The target was an actinomycete protein of the YbaB/EbfC DNA-binding family. Its site was mostly helical, with nonpolar patches bordered by charged side chains. The starting minibinder, 87 residues long, lay against it with two helices and their connecting loop. Every structure and outcome here was computed, and none was measured.

Target sequence: MALPPLEADALRAYAEELRENFVRLQSESRALHDRARAVRVTERSPDGLVTVTVGARGELIRLDLDPRVLRRSDSQAIALLITETAHRAAARAQEEVIAIFEPLVPADQMRAELEGDLDSGLWELGERMRGDRDAL

Starting binder: ETVEEVIAEIRRYIDELARKLRERVKRIKKRNRGKGFRLGRAPIDWEAIVLAHRLRQFRRGLEELERRYERERRRDRDRDHDRDRDR

The predicted pose of the binder on its target:
Amino acid sequence: MALPPLEADALRAYAEELRENFVRLQSESRALHDRARAVRVTERSPDGLVTVTVGARGELIRLDLDPRVLRRSDSQAIALLITETAHRAAARAQEEVIAIFEPLVPADQMRAELEGDLDSGLWELGERMRGDRDAL
Amino acid sequence: ETVEEVIAEIRRYIDELARKLRERVKRIKKRNRGKGFRLGRAPIDWEAIVLAHRLRQFRRGLEELERRYERERRRDRDRDHDRDRDR
């Protein structure tokens, strides 16, 4: 009951600011997630015979094939064109998502975490969070 | 509202985010276990990466708040001891 403790008032102010920051970031994050989910990227093969549209997670939304593709007898070559075109579309979609989320996550950090063994790193982070809770 | 109550509220937020991250990672691993078609490199759920980044930031904030709170508690205990010695 000490009156007036400046350190106690400063601690309360810090705690309230932190809580407000959590609320603000949740609201801003929802808007950015909505923008990211709307991302669609269309790419074409160099010869124009294959057109691919993908969404924000690289999921295939639309595949358009020029009728001239049906005259070719090399299905392996056609499959390769489709695959390569889809890869380029997915890479561009990923860059658009990174740009959208830059206010929350620096682009270089996001790009680095999307490479390599990021699945393993995310799993380990989730396991450590559970262990920390149990230690209490 | 006391500082202890704010700390507890923030801790609950962090625990919920951690639960969401674990669930999201499990879905990523289940989806990646050889089910079907993938374009290029195995896609990583960018939502999980954003959630992990937010979780790290919020944990750092809570740890700093807890550190400041514990320092204030020690100062109060030290003042009680010094009060007895200032005679």

Each variant was built on, and compared with, the template: the best design up to that point. Mutations always refer to the binder, and were carried forward only where stated.

## Variant 1

Against the target, the L39R+L65I form was predicted to perform worse than the template. Loop residue L39 had rested on target A86, whereas arginine found no stable partner. In the second helix, I65 kept the leucine's contacts with target Y14, A15 and L18 and added L11. Losing the nonpolar loop contact may have mattered, but the mutations were not separated.

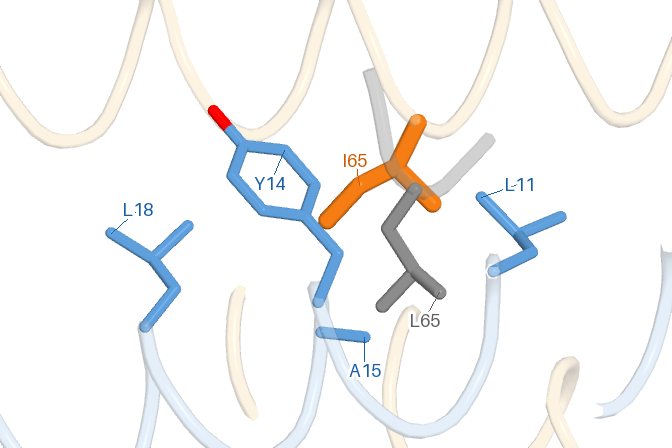
L65I near target L11, Y14, A15 and L18, with the old side chain gray, the new one orange and target residues blue. Throughout, dashed lines are the polar contacts of just the one model drawn; some don't hold up in repeat predictions, and the text doesn't count them.

## Variant 2

The binder was given E47T+L62A+Y69F. The predicted outcome for binding was a decline. In the second helix, E47 had formed salt bridges with target R37 and R57; neutral threonine only hydrogen-bonded to target H33. Position 62 still grazed target L18, and F69 still lay on target L11. The pose shifted, with the lost charge pairing a plausible cause.

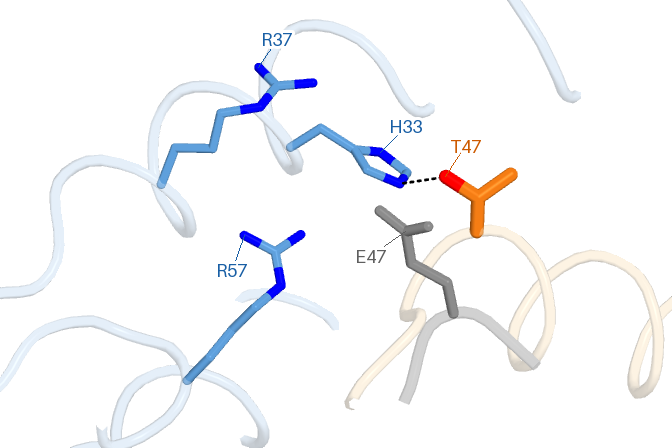
E47T with target H33, R37 and R57.

## Variant 3

D45H was predicted to be neutral for binding. The loop aspartate's salt bridge to target R57 gave way to histidine packing on target L118, suggesting that this bridge was replaceable.

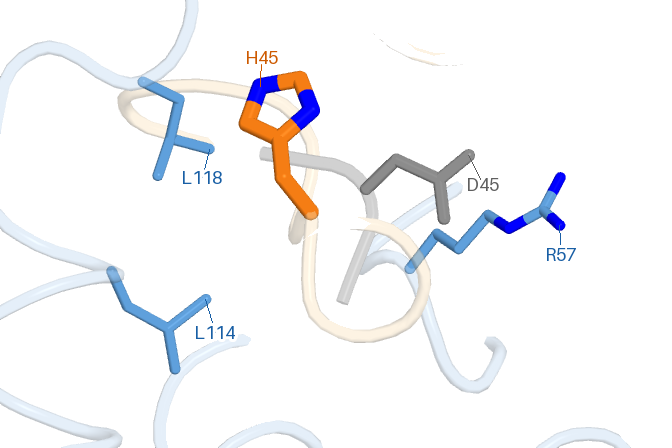
D45H with target R57, L114 and L118.

## Variant 4

The G40R+D45W form performed on a par with the template in the prediction. Loop residue G40 had skimmed target H87, and R40 made no lasting contact. W45 traded the salt bridge for a hydrogen bond to the backbone of target A56 and packing on Q94, V97, M110 and L114. The contacts did not explain why this broader packing brought no net gain.

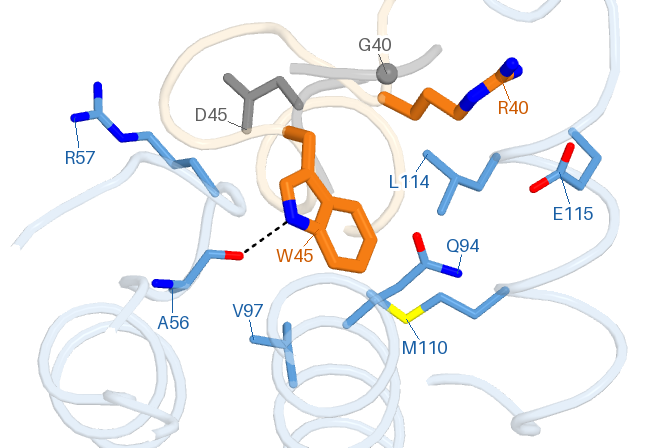
D45W and G40R with target A56, R57, Q94, V97, M110, L114 and E115.

## Variant 5

The mutations were W46I+F58W+L62Y. The computed outcome for binding was a decline. W46, early in the second helix, had sat among target H33, A36, R37, A56, V97, F101 and M110. Isoleucine lost R37, M110 and A56, including a hydrogen bond to the A56 backbone, and probably underfilled the pocket. Position 58 moved from target F22 and L25 to L18 and F22, while Y62 had no consistent partner.

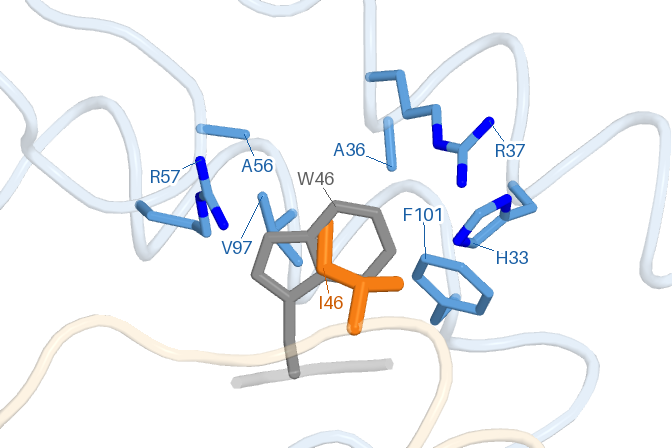
W46I with target H33, A36, R37, A56, R57, V97 and F101.

## Variant 6

K26N was neutral for predicted binding. This first-helix lysine had only brushed target W123, so little was apparently lost when asparagine fell out of contact.

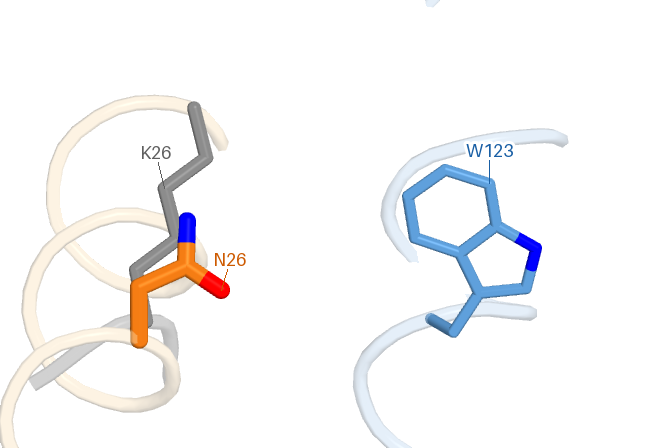
K26N with target W123.

## Variant 7

The A52S+R68M+Y69E form was modelled as performing worse than the template. In the second helix, position 52 remained marginal, and M68 added target L11 to the arginine's contact with Y14. E69 still met target L11, but a carboxylate likely suited that leucine less than an aromatic ring had. Binder A18 and R59 also lost target M129.

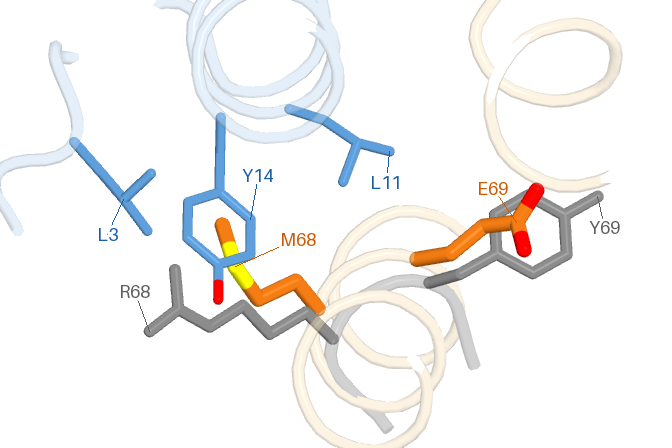
R68M and Y69E with target L3, L11 and Y14.

## Variant 8

L21W+R75L was introduced. The predicted outcome for binding was no change. In the first helix, position 21 moved from target L125 to G126, and neighboring A18 and R22 lost contacts. Late in the second helix, L75 gave up the arginine's salt bridge to target E7. Neither original contact appeared essential.

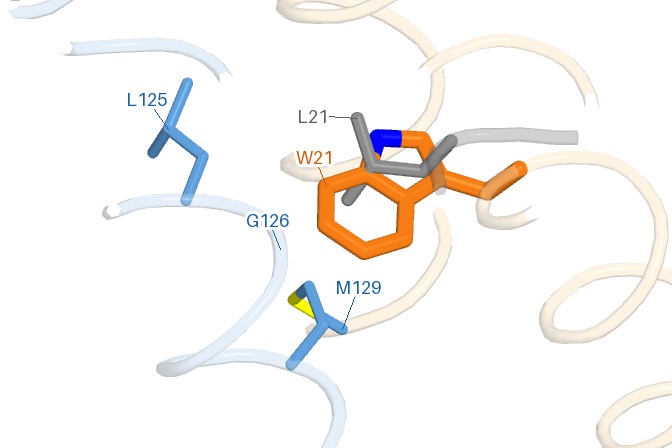
L21W with target L125, G126 and M129.

## Variant 9

V6F+L21R+L62I was computed to be unfavorable for binding. In the first helix, F6 extended the valine's contact with target A15 to E16 and R19. R21 left target L125 for packing and a backbone hydrogen bond at L136, while I62 stayed marginal. The pose shifted and binder I10 lost target L18 and F22, which may have outweighed the additions.

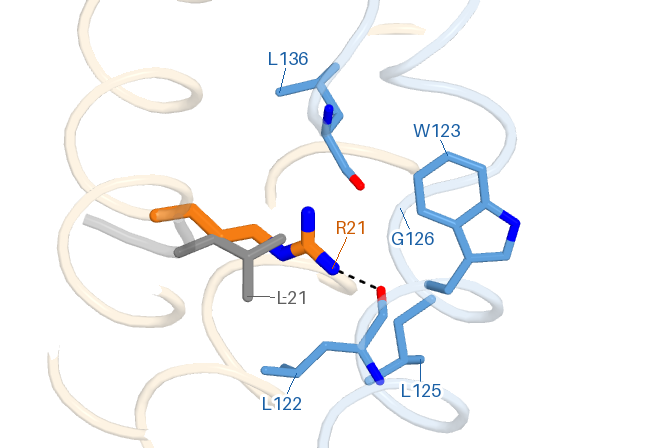
L21R with target L122, W123, L125, G126 and L136.

## Variant 10

The R54S+R56M+F58V form was expected to match the template against the target. In the second helix, S54 lost the arginine's faint contacts with target Q26 and S29. M56 exchanged a salt bridge to target E113 for packing on L125, and V58 kept target F22 but not L25. The new nonpolar contact may have offset the losses.

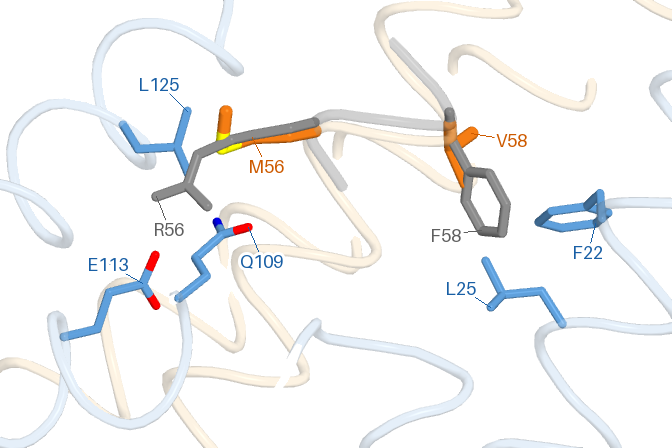
F58V and R56M with target F22, L25, Q109, E113 and L125.

## Variant 11

The binder received E64F+L65I. The modelled outcome for binding was a decline. E64 had lain against target Y14, but phenylalanine found no regular partner. I65 gained target L11 and lost L18. Both variants containing L65I fared worse, hinting that a beta-branched side chain suited this helical position poorly, though it was never tried alone.

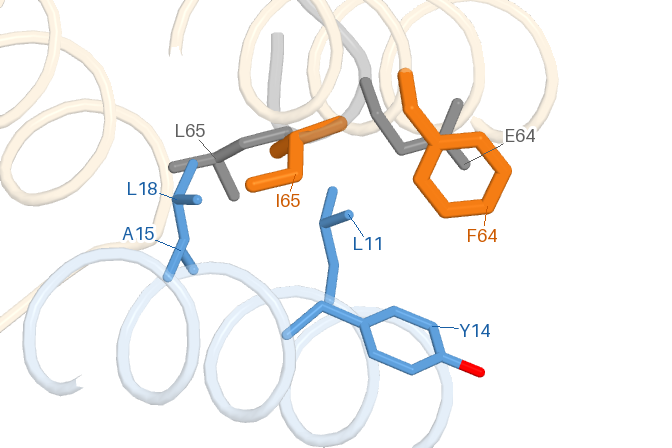
L65I and E64F with target L11, Y14, A15 and L18.

## Variant 12

K29I+W46S was predicted to be strongly unfavorable for binding. First-helix K29 had packed on target W123, and W46 had filled the pocket by target V97 and F101. The variant could not be placed reliably, so its contacts were unknown. As in variant 5, shrinking W46 was the likeliest cause, although K29I could have contributed.

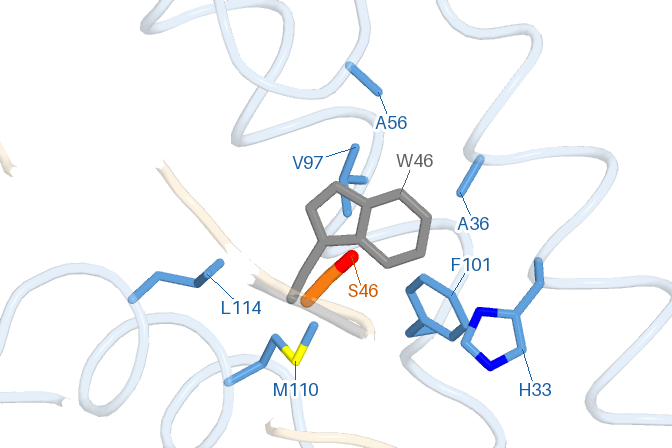
W46S with target H33, A36, A56, V97, F101, M110 and L114.

## Variant 13

Against the target, the A18Y form was predicted to fall below the template. In the first helix, tyrosine kept the alanine's contact with target M129, added L125 and G126, and hydrogen-bonded to the L122 backbone. However, binder L21 lost target L125, binder R22 lost target G126, and binder I10 lost target F22. The rigid ring seemed to displace its neighbors' packing.

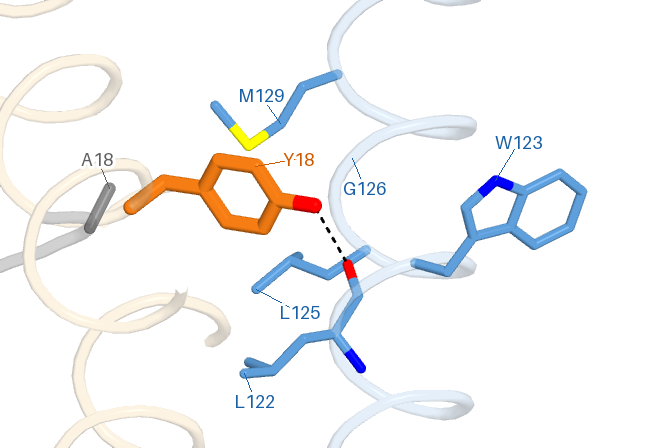
A18Y with target L122, W123, L125, G126 and M129.

## Variant 14

I28V+R56W+L62Y was applied. The computed outcome for binding was a decline. Positions 28 and 62 remained at the fringe of the interface. W56 swapped the salt bridge to target E113 for packing on L125, as methionine had in variant 10, but here binder A18, L21 and R22 lost contacts. Crowding by the larger ring was a possible cause.

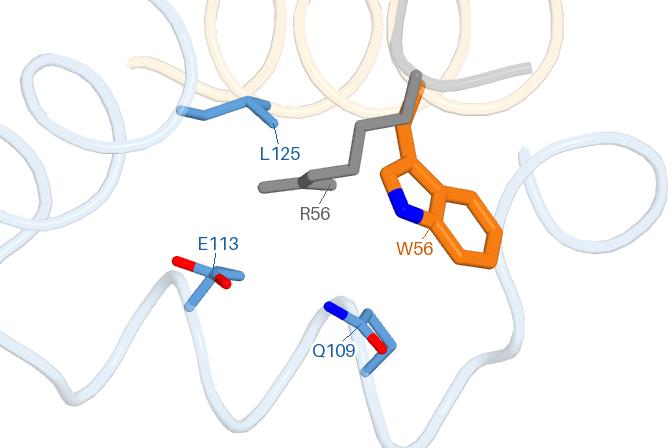
R56W with target Q109, E113 and L125.

## Variant 15

I10L was favorable for predicted binding and became the template. In the first helix, isoleucine had packed on target L18 and F22, whereas leucine met A15. The pose shifted: binder V3 gained target A8, V6 moved to target R12, and L17 reached target F22, while binder E1 and E9 lost their salt bridges to target R19. Leucine's shape and greater helix propensity may have seated the helix better.

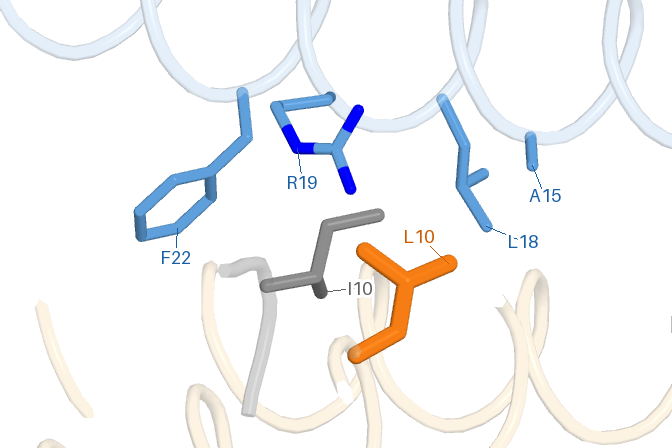
I10L with target A15, L18, R19 and F22.

## Variant 16

The V6K+A18R+I44N form was predicted to outperform the I10L template, and replaced it. K6 kept target R12, added A15 and formed a salt bridge with E16, a good match for a long, positive side chain. Binder R18 retained target M129. In the loop, I44 had contacted target R57; N44 instead hydrogen-bonded to the backbone of target E113 and G116 and packed on L114 and L118. The new polar pairings may have helped, but none was isolated.

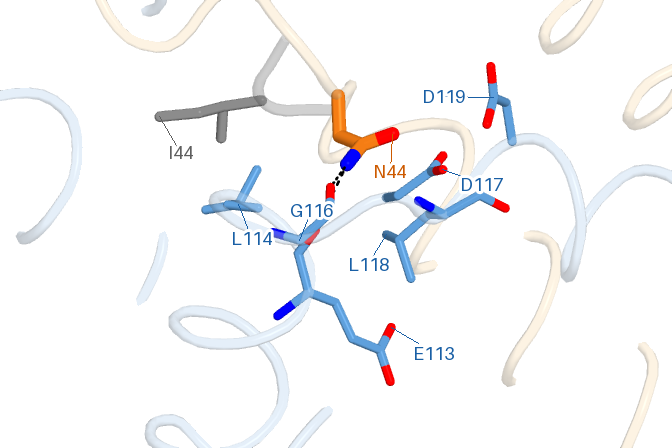
I44N, with the old binder laid onto the new pose, near target E113, L114, G116, D117, L118 and D119.

## Variant 17

The binder was given R18Q+R54L. The predicted outcome for binding was an improvement, and both mutations were kept. Q18 let go of target M129 and only grazed G126. Position 54 moved from polar target Q26 and S29 to L25, a natural partner for leucine. Binder L10 and I14 gained target F22, and N44 returned to target R57. Better nonpolar packing plausibly explained the gain, though neither mutation could be credited alone.

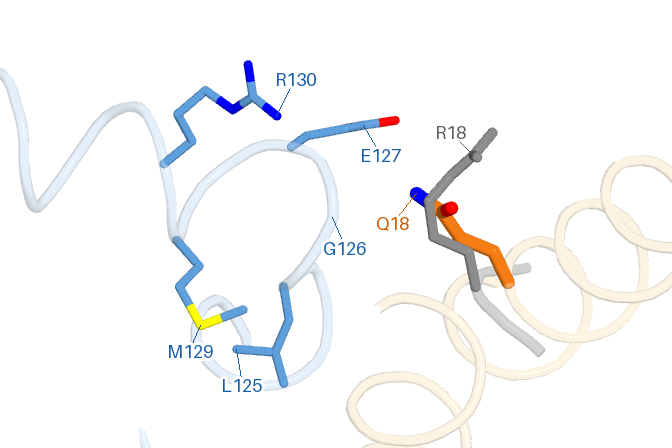
R18Q with target L125, G126, E127, M129 and R130.

## Final design

Variant 17 was the best overall, differing from the start by V6K+I10L+A18Q+I44N+R54L. Its predicted binding was far better than that of the starting design, and its interface was modelled with confidence.

Final binder: ETVEEKIAELRRYIDELQRKLRERVKRIKKRNRGKGFRLGRAPNDWEAIVLAHLLRQFRRGLEELERRYERERRRDRDRDHDRDRDR

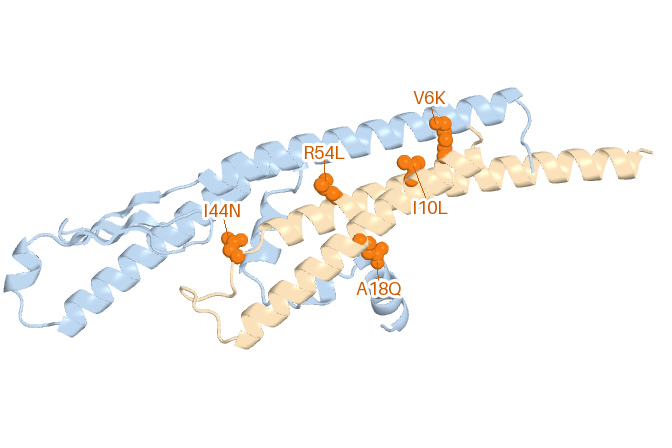
The final complex, with the target pale blue, the binder pale orange and side chains differing from the start as orange spheres.

## What the predictions favored

The predictions favored a large aromatic anchor, tryptophan, at binder position 46, in the pocket lined by target A36, A56, V97, F101 and M110. Beside it, acidic E47 paired with target R37 and R57. The target helix running from L11 to L25 suited nonpolar partners: leucine at binder position 10, the only isolated gain, supported by L54, F58, L65 and Y69. Lysine at 6, facing target E16, and polar residues at 18 and 44 were favored only in combination. Binder positions 26 and 45 tolerated the substitutions tried.

The predictions argued against tyrosine at 18 and, from combined mutations, against shrinking W46, removing the charge at 47, or using isoleucine at 65, glutamate at 69 or tryptophan at 56. Every variant altering L62 also fared worse, despite its slight contact. Extra contacts from a bulky side chain were no guarantee of better predicted binding, especially when its neighbors lost theirs.